The binder, a nanobody, covers a helical face of a bacterial four-helix bundle protein, where exposed hydrophobic side chains lie among acidic and basic ones. All structures and binding effects described here come from computation, not measurement.

Target: MTSQIRRACVSIPANIAEGCGRDGNAELSRFLQIALGSATELEYHVLLARDLDMLTAKDHDWLNSQIDEITKMLISLIQKIRQS

Starting binder: EVQLQASGGGLVQAGGSLRLSCAASGRTIHTFTMAWFRQAPGKEREFVTAIDLIDGTTSYTDSVKGRFTISRDNAKNTVYLEMNSLKPEDTAVYYCATTRNISFSDDIRVEDMNYWGQGTQVTVSS

In silico complex, binder last:
Amino acid sequence: MTSQIRRACVSIPANIAEGCGRDGNAELSRFLQIALGSATELEYHVLLARDLDMLTAKDHDWLNSQIDEITKMLISLIQKIRQS
Amino acid sequence: EVQLQASGGGLVQAGGSLRLSCAASGRTIHTFTMAWFRQAPGKEREFVTAIDLIDGTTSYTDSVKGRFTISRDNAKNTVYLEMNSLKPEDTAVYYCATTRNISFSDDIRVEDMNYWGQGTQVTVSS
């Protein structure tokens, strides 16, 4: 398991950390999809918070870039696992 | 917010073909299914086909299997619907839609979609 997977597991909710500790691509894929769902919900809330002027443009852009990086990594990992 | 633009509709004789396009633009928020629905006059909007934007898995309603093909341009935020062997029963306004929902299923419903295009008219004459 790559350092990218370990970092994602540490930085994402406990259900993802549980998946990384398991021996099986099916379980890992399920926990990665849950993590992707959480990232997607956060992405939506950040967008909404900006639209409601609860975030500055600078804070929105920073948060969105962090979420986007995590989202792209999760999508890539899910794709890779599904191909195996 | 995501904006969807469906295009490519028109009038065609039975047995003919059309290619619809659905281009996504606007704010960059991730969505994970792109789907086509259609609504004939006096009927409810119904599912036609969908593609999983994560891995390219496709689903089709039974009445279009073998005749319609959904595909995606990996370089663009665009999906296509190739419609072959068109029948008068295919006459409808065709809508593209997308959702933030990660789950891809064979039971894709109108209420599962977050963003809708305006639709494009397809008319198949006998």

Numbering is sequential along each chain, not by an antibody scheme. Initially, the binder's CDR1 spans the target from Leu36 to Asp51 and from Asp68 to Ile75. CDR2 meets target Gln79 and Arg82, and CDR3 lies along Leu36, Gly37, Thr40 and Tyr44. Every swap is in the binder, and each mutant is built from and compared with the incumbent, the best design so far.

## Mutant 1: position 100

The swap p.Arg100Lys replaces a CDR3 arginine that rests against target Thr40 and Tyr44. The binder's predicted hold on the target is much weaker, and the swap is dropped. The mutant cannot be placed reliably. Lysine keeps the charge, so arginine's reach and flat guanidinium group probably matter.

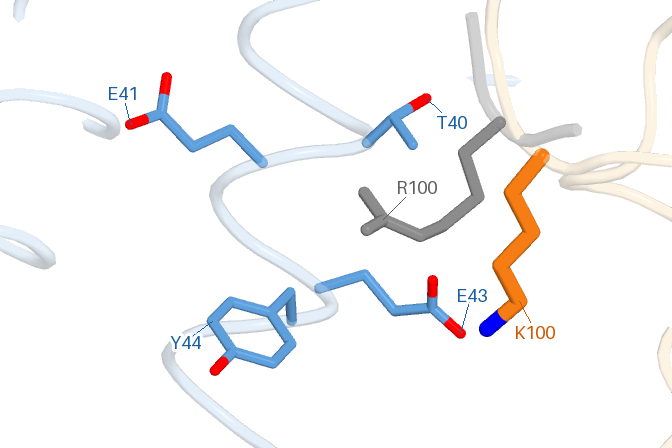
Position 100 in p.Arg100Lys, with the old side chain gray, the new one orange, and target Thr40, Glu41, Glu43 and Tyr44 blue. These views use one predicted model apiece and draw its polar contacts as dashes; the text goes by what most predictions agree on, which may be fewer bonds.

## Mutant 2: positions 34 and 57

This mutant combines p.Met34Thr in CDR1 with p.Thr57Arg in CDR2, where neither original residue consistently touches the target. Predicted binding is essentially unaltered, and the incumbent stays. Thr34 remains out of contact, Arg57 brings a positive charge near target Arg82, and binder Ile102 loses target Gly37. Any repulsion is apparently small or offset.

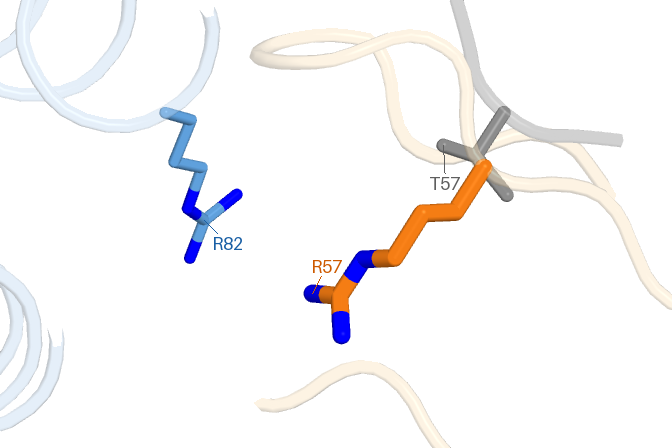
The p.Thr57Arg swap beside target Arg82.

## Mutant 3: positions 28 and 30

The swaps p.Thr28Asn and p.His30Leu both fall in CDR1. Thr28 only grazes target Glu43, whereas His30 hydrogen-bonds to Glu43 and Asp68 and leans on Asp68 and Thr71. Here the pair sharply lowers predicted binding and is discarded. No dependable binding mode emerges. Leucine's side chain cannot hydrogen-bond to these acids, a plausible cause, though Asn28 may contribute.

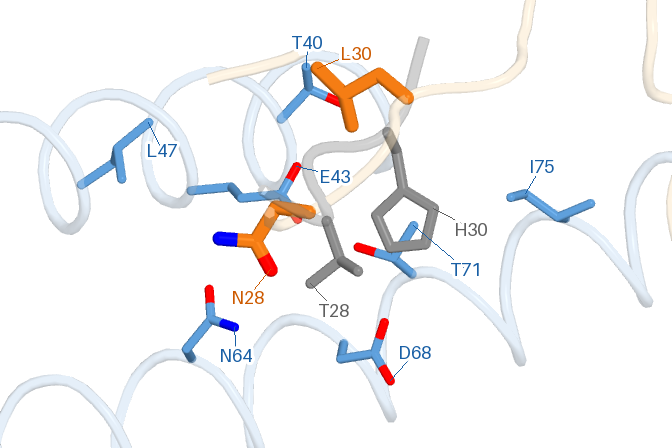
The p.His30Leu and p.Thr28Asn mutant laid onto the earlier pose, near target Thr40, Glu43, Asp68 and Thr71.

## Mutant 4: position 100

The swap p.Arg100His again replaces the arginine lying against target Thr40 and Tyr44. It weakens predicted affinity, and arginine stays. The binder's placement is uncertain. Histidine is flat but short and mostly neutral; taken with lysine, this suggests that the site favors length, charge and planarity together.

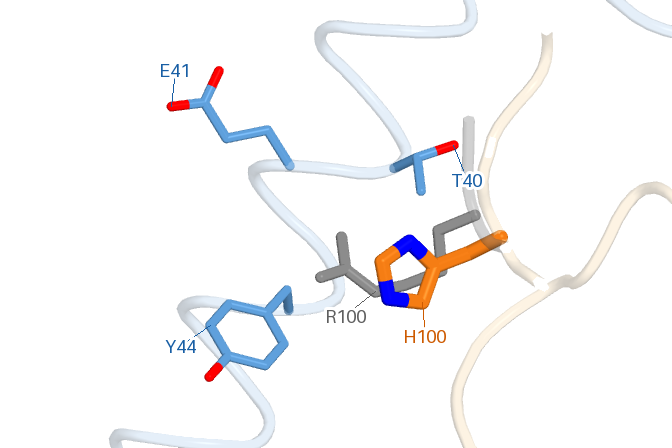
The p.Arg100His swap with target Thr40, Glu41 and Tyr44.

## Mutant 5: position 112

The swap p.Asp112Glu lengthens a CDR3 acid that has no lasting contact with the target. In a word, the prediction is better, and this mutant becomes the incumbent. Glu112 also stays clear of the target, while binder Ile102 loses target Gly37. The contacts do not explain the gain.

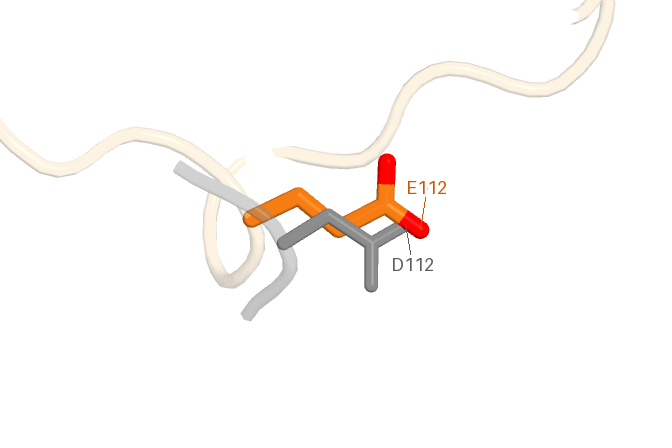
The p.Asp112Glu swap, with no target residue near enough to draw.

## Mutant 6: position 103

The swap p.Ser103Arg puts a long, charged side chain in place of a CDR3 serine that does not engage the target. The binder's modelled hold is about the same, so serine is retained. The arginine finds no regular partner either, which probably explains the tolerance.

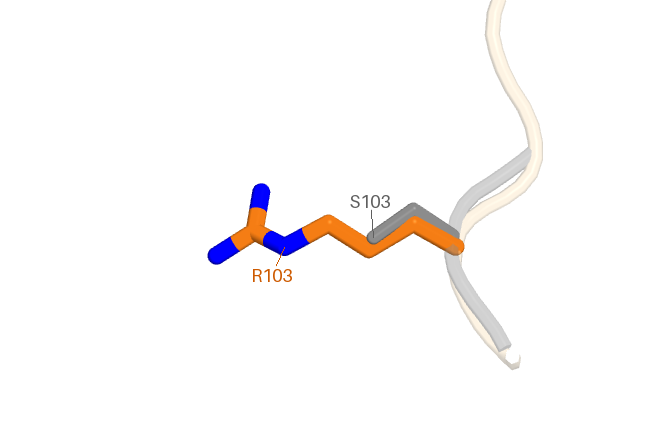
The p.Ser103Arg swap, with no target residue in drawing range.

## Mutant 7: position 54

The swap p.Ile54Val shortens a CDR2 residue that, in the incumbent, nestles against target Ile78 and hydrogen-bonds through the backbone to Gln79. Predicted binding is greatly reduced, and isoleucine stays. The model settles on no clear orientation. Valine could make the same backbone bond, so a poorer hydrophobic fit against Ile78 is the likelier cause.

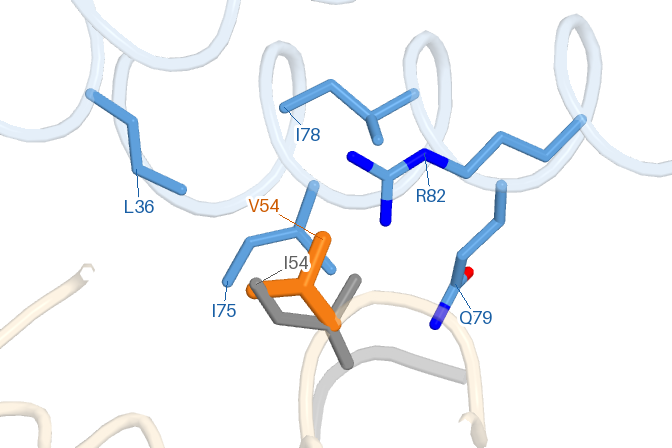
The p.Ile54Val swap among target Leu36, Ile75, Ile78, Gln79 and Arg82.

## Mutant 8: position 99

The swap p.Thr99Ser removes a methyl group from a CDR3 residue with no persistent target contact. Here it lowers computed binding and is not kept. Ser99 is likewise uninvolved, so contacts offer no explanation. The branched threonine may help to position neighboring binder Arg100.

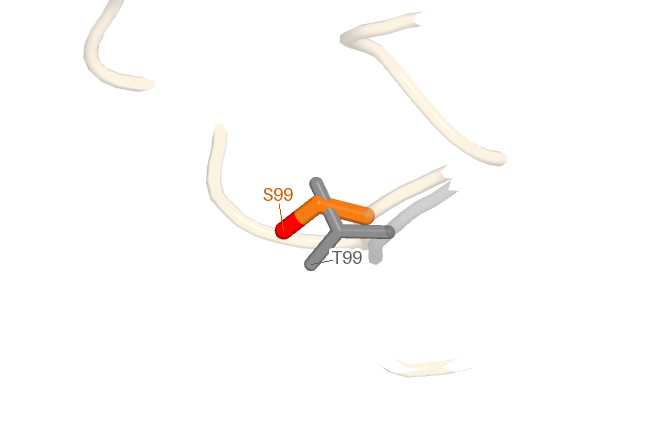
The p.Thr99Ser swap, with no target residue close enough to show.

## Mutant 9: position 55

The swap p.Asp55Gln neutralizes a CDR2 aspartate that lies against target Arg82 and forms a salt bridge with it. It greatly weakens predicted affinity and is rejected. Gln55 still touches Arg82, but the salt bridge is gone, as is the one from binder Asp52. The aspartates appear to hold this arginine jointly.

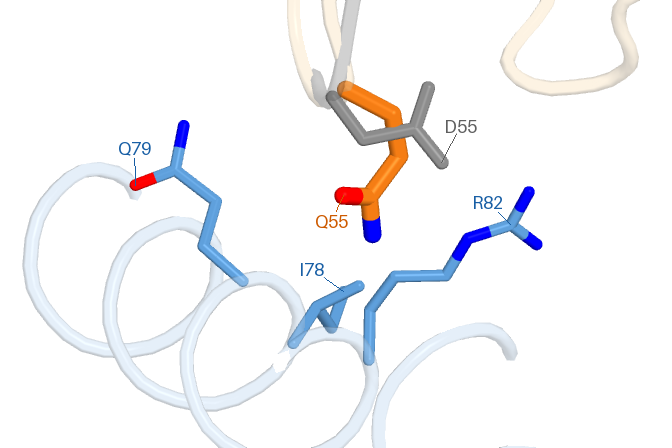
The p.Asp55Gln swap with target Ile78, Gln79 and Arg82.

## Mutant 10: positions 27 and 29

The CDR1 swaps p.Arg27Lys and p.Ile29Leu come together. Arg27 touches target Leu47 and forms a salt bridge with Asp51, while Ile29 sits against Glu43 and Tyr44. The predicted verdict is better, and both swaps join Glu112 in the incumbent.

The pose shifts. Lys27 now forms salt bridges with target Glu43 and Asp68 and a hydrogen bond with Asn64, and Leu29 lies against Asp68, Thr71 and Lys72. Binder His30 trades its hydrogen bonds to Glu43 for one to Thr40 and no longer leans on Asp68, though it still bonds to it. Binder Arg100 gains a hydrogen bond to the Thr40 backbone. Seating a lysine between acids plausibly helps, but neither swap can be credited alone.

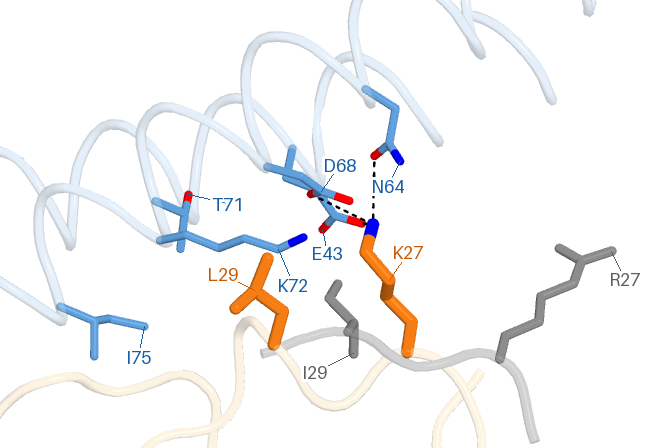
The p.Ile29Leu and p.Arg27Lys swaps, with the old binder laid onto the new pose, near target Glu43, Asn64, Asp68, Thr71 and Lys72.

## Mutant 11: position 103

The swap p.Ser103Arg recurs in the shifted pose, where the serine still has no stable target contact. The binder's predicted hold is practically unchanged, and the incumbent stands. Arg103 again fails to engage the target, suggesting that this position lies outside the interface in both poses.

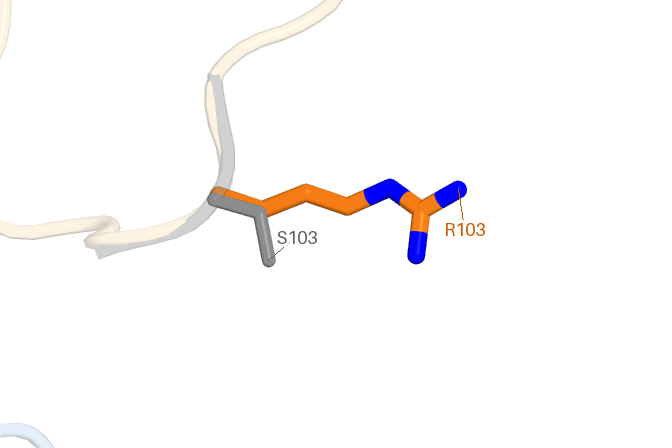
The p.Ser103Arg swap, again without a target residue near enough to draw.

## Mutant 12: position 102

The swap p.Ile102Pro alters a CDR3 residue that now covers target Gln33, Leu36 and Gly37. Predicted binding is enhanced, and the proline is carried forward. Pro102 touches the same residues, so new partners do not account for the gain. Its ring may stiffen the loop while fitting the flat patch at Gly37.

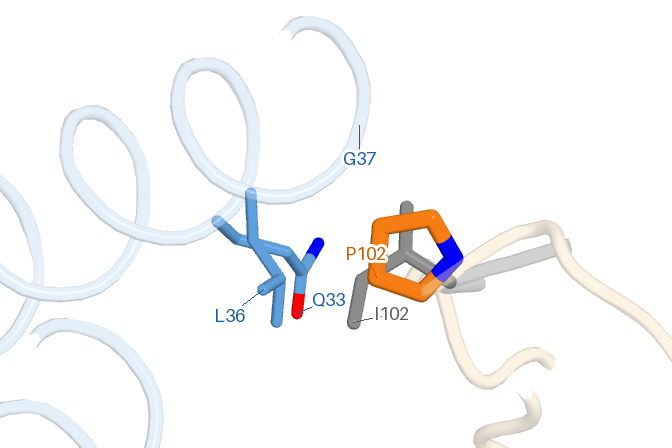
The p.Ile102Pro swap against target Gln33, Leu36 and Gly37.

## Mutant 13: positions 27 and 30

This mutant pairs the reversion p.Lys27Arg with p.His30Arg. Lys27 engages target Glu43, Asp68 and Asn64; His30 hydrogen-bonds to Thr40 and Asp68 and rests on Thr40, Glu43 and Thr71. Here the pair lowers modelled binding steeply and is set aside.

Arg27 keeps no regular contact. Arg30 forms a salt bridge with target Asp68 and a backbone hydrogen bond with Glu43, and touches Thr71 and Ile75. Binder Leu29 moves over to target Glu43, Tyr44 and Leu47, near where Ile29 began. The new salt bridge seemingly cannot offset the disrupted CDR1 arrangement, although the swaps' effects cannot be separated.

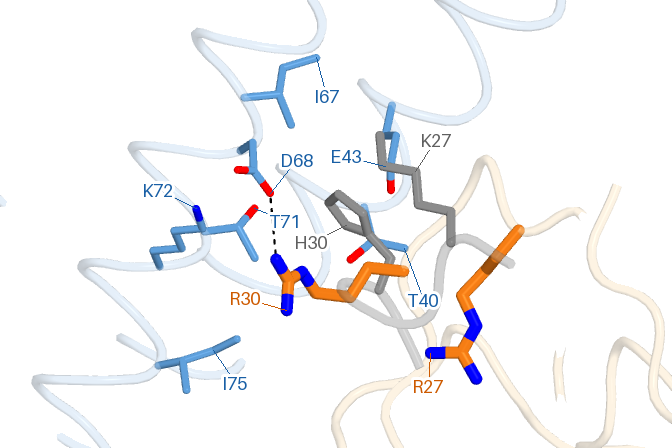
The p.His30Arg and p.Lys27Arg swaps near target Thr40, Glu43, Asp68, Thr71 and Ile75.

## Mutant 14: position 55

The swap p.Asp55Tyr puts an aromatic ring in place of the aspartate paired with target Arg82. It weakens expected affinity severely, and aspartate stays. Tyr55 lies against Arg82, but neither it nor binder Asp52 forms a salt bridge there. Binder Phe32 also loses target Ile75, and Pro102 loses Gln33. As with glutamine, touching Arg82 appears to be no substitute for matching its charge.

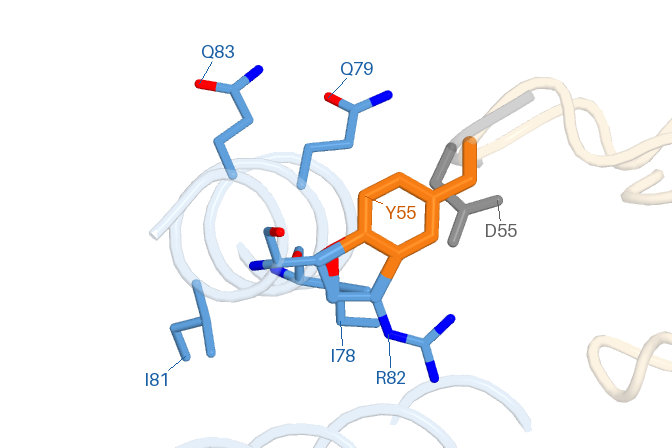
The p.Asp55Tyr swap with target Ile78, Gln79, Ile81, Arg82 and Gln83.

## Mutant 15: position 29

The swap p.Leu29Arg charges a CDR1 position that lies against target Asp68, Thr71 and Lys72. The prediction is far worse, and leucine is retained. No trustworthy complex is obtained. Although Asp68 could attract an arginine, the added length and nearby positive Lys72 may make the site better suited to a compact aliphatic side chain.

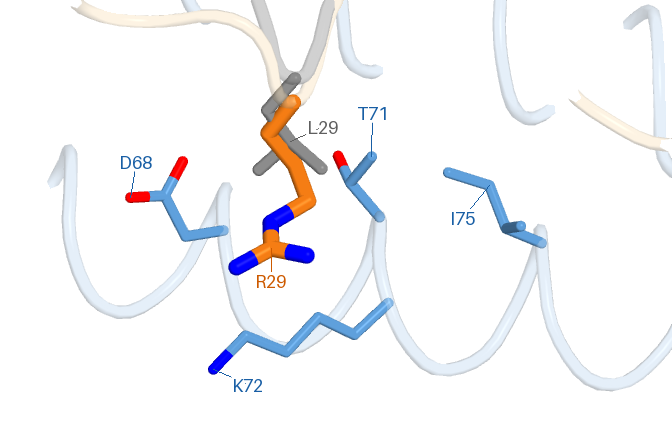
The p.Leu29Arg swap among target Asp68, Thr71, Lys72 and Ile75.

## Mutant 16: positions 32 and 54

This mutant combines p.Phe32Tyr in CDR1 with p.Ile54Leu in CDR2. Phe32 contacts target Leu36, Thr40 and Ile75, while Ile54 meets Ile78 and makes its backbone bond to Gln79. The binder's predicted hold is much weaker, and neither swap is kept. The binding geometry is unresolved. A hydroxyl in a largely hydrophobic site could be responsible, as could a changed shape at position 54, where valine also fared badly.

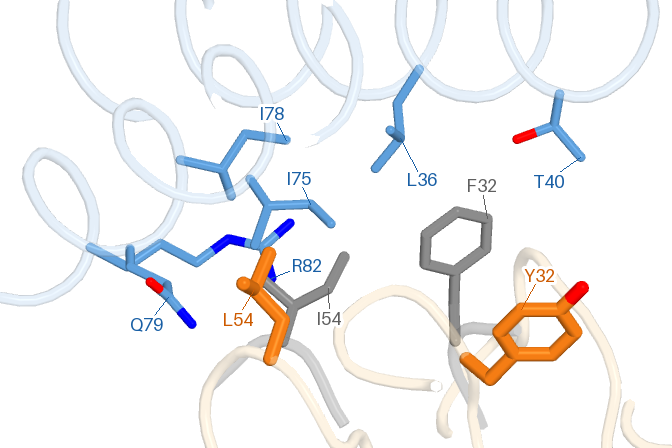
The p.Ile54Leu and p.Phe32Tyr mutant laid onto the earlier pose, near target Leu36, Thr40, Ile75, Ile78 and Gln79.

## The resulting design

The best design overall is mutant 12, carrying p.Arg27Lys, p.Ile29Leu, p.Ile102Pro and p.Asp112Glu. It is predicted to bind far better than the starting binder, and its interface is modelled with confidence.

Final binder: EVQLQASGGGLVQAGGSLRLSCAASGKTLHTFTMAWFRQAPGKEREFVTAIDLIDGTTSYTDSVKGRFTISRDNAKNTVYLEMNSLKPEDTAVYYCATTRNPSFSDDIRVEEMNYWGQGTQVTVSS

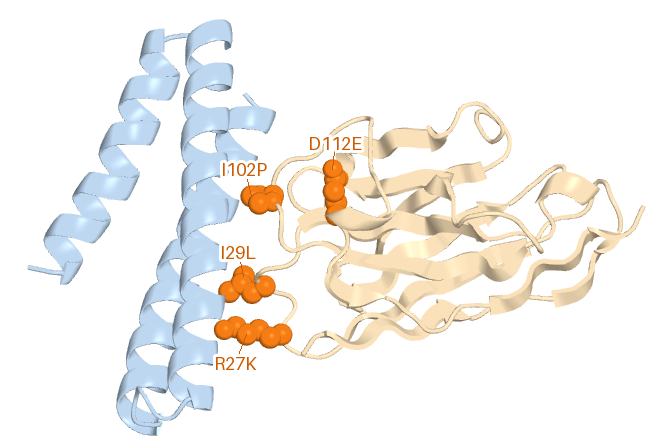
The whole final complex, with the target pale blue, the binder pale orange, and side chains that differ from the start as orange spheres.

## What the target favors

The predictions favor specific charge pairing around a closely fitted hydrophobic patch. Target Arg82 calls for acids, supplied by binder Asp52 and Asp55. Target Glu43 and Asp68 suit binder Lys27, adopted together with aliphatic Leu29, while His30 provides hydrogen bonds to Thr40 and Asp68. Binder Arg100 bonds to the Thr40 backbone and forms a salt bridge with Glu43. The hydrophobic contacts favor binder Phe32 against target Leu36 and Ile75, Ile54 against Ile78, and Pro102 over Leu36 and Gly37.

The predictions argue against neutralizing binder position 55, placing arginine at 29, shortening Ile54, or replacing Arg100, even with lysine. Changes to His30 and Phe32 also look risky, though they appear only in paired swaps. Away from the interface, position 103 tolerates arginine without benefit, while threonine at 99 and glutamate at 112 are preferred for reasons the contacts do not reveal.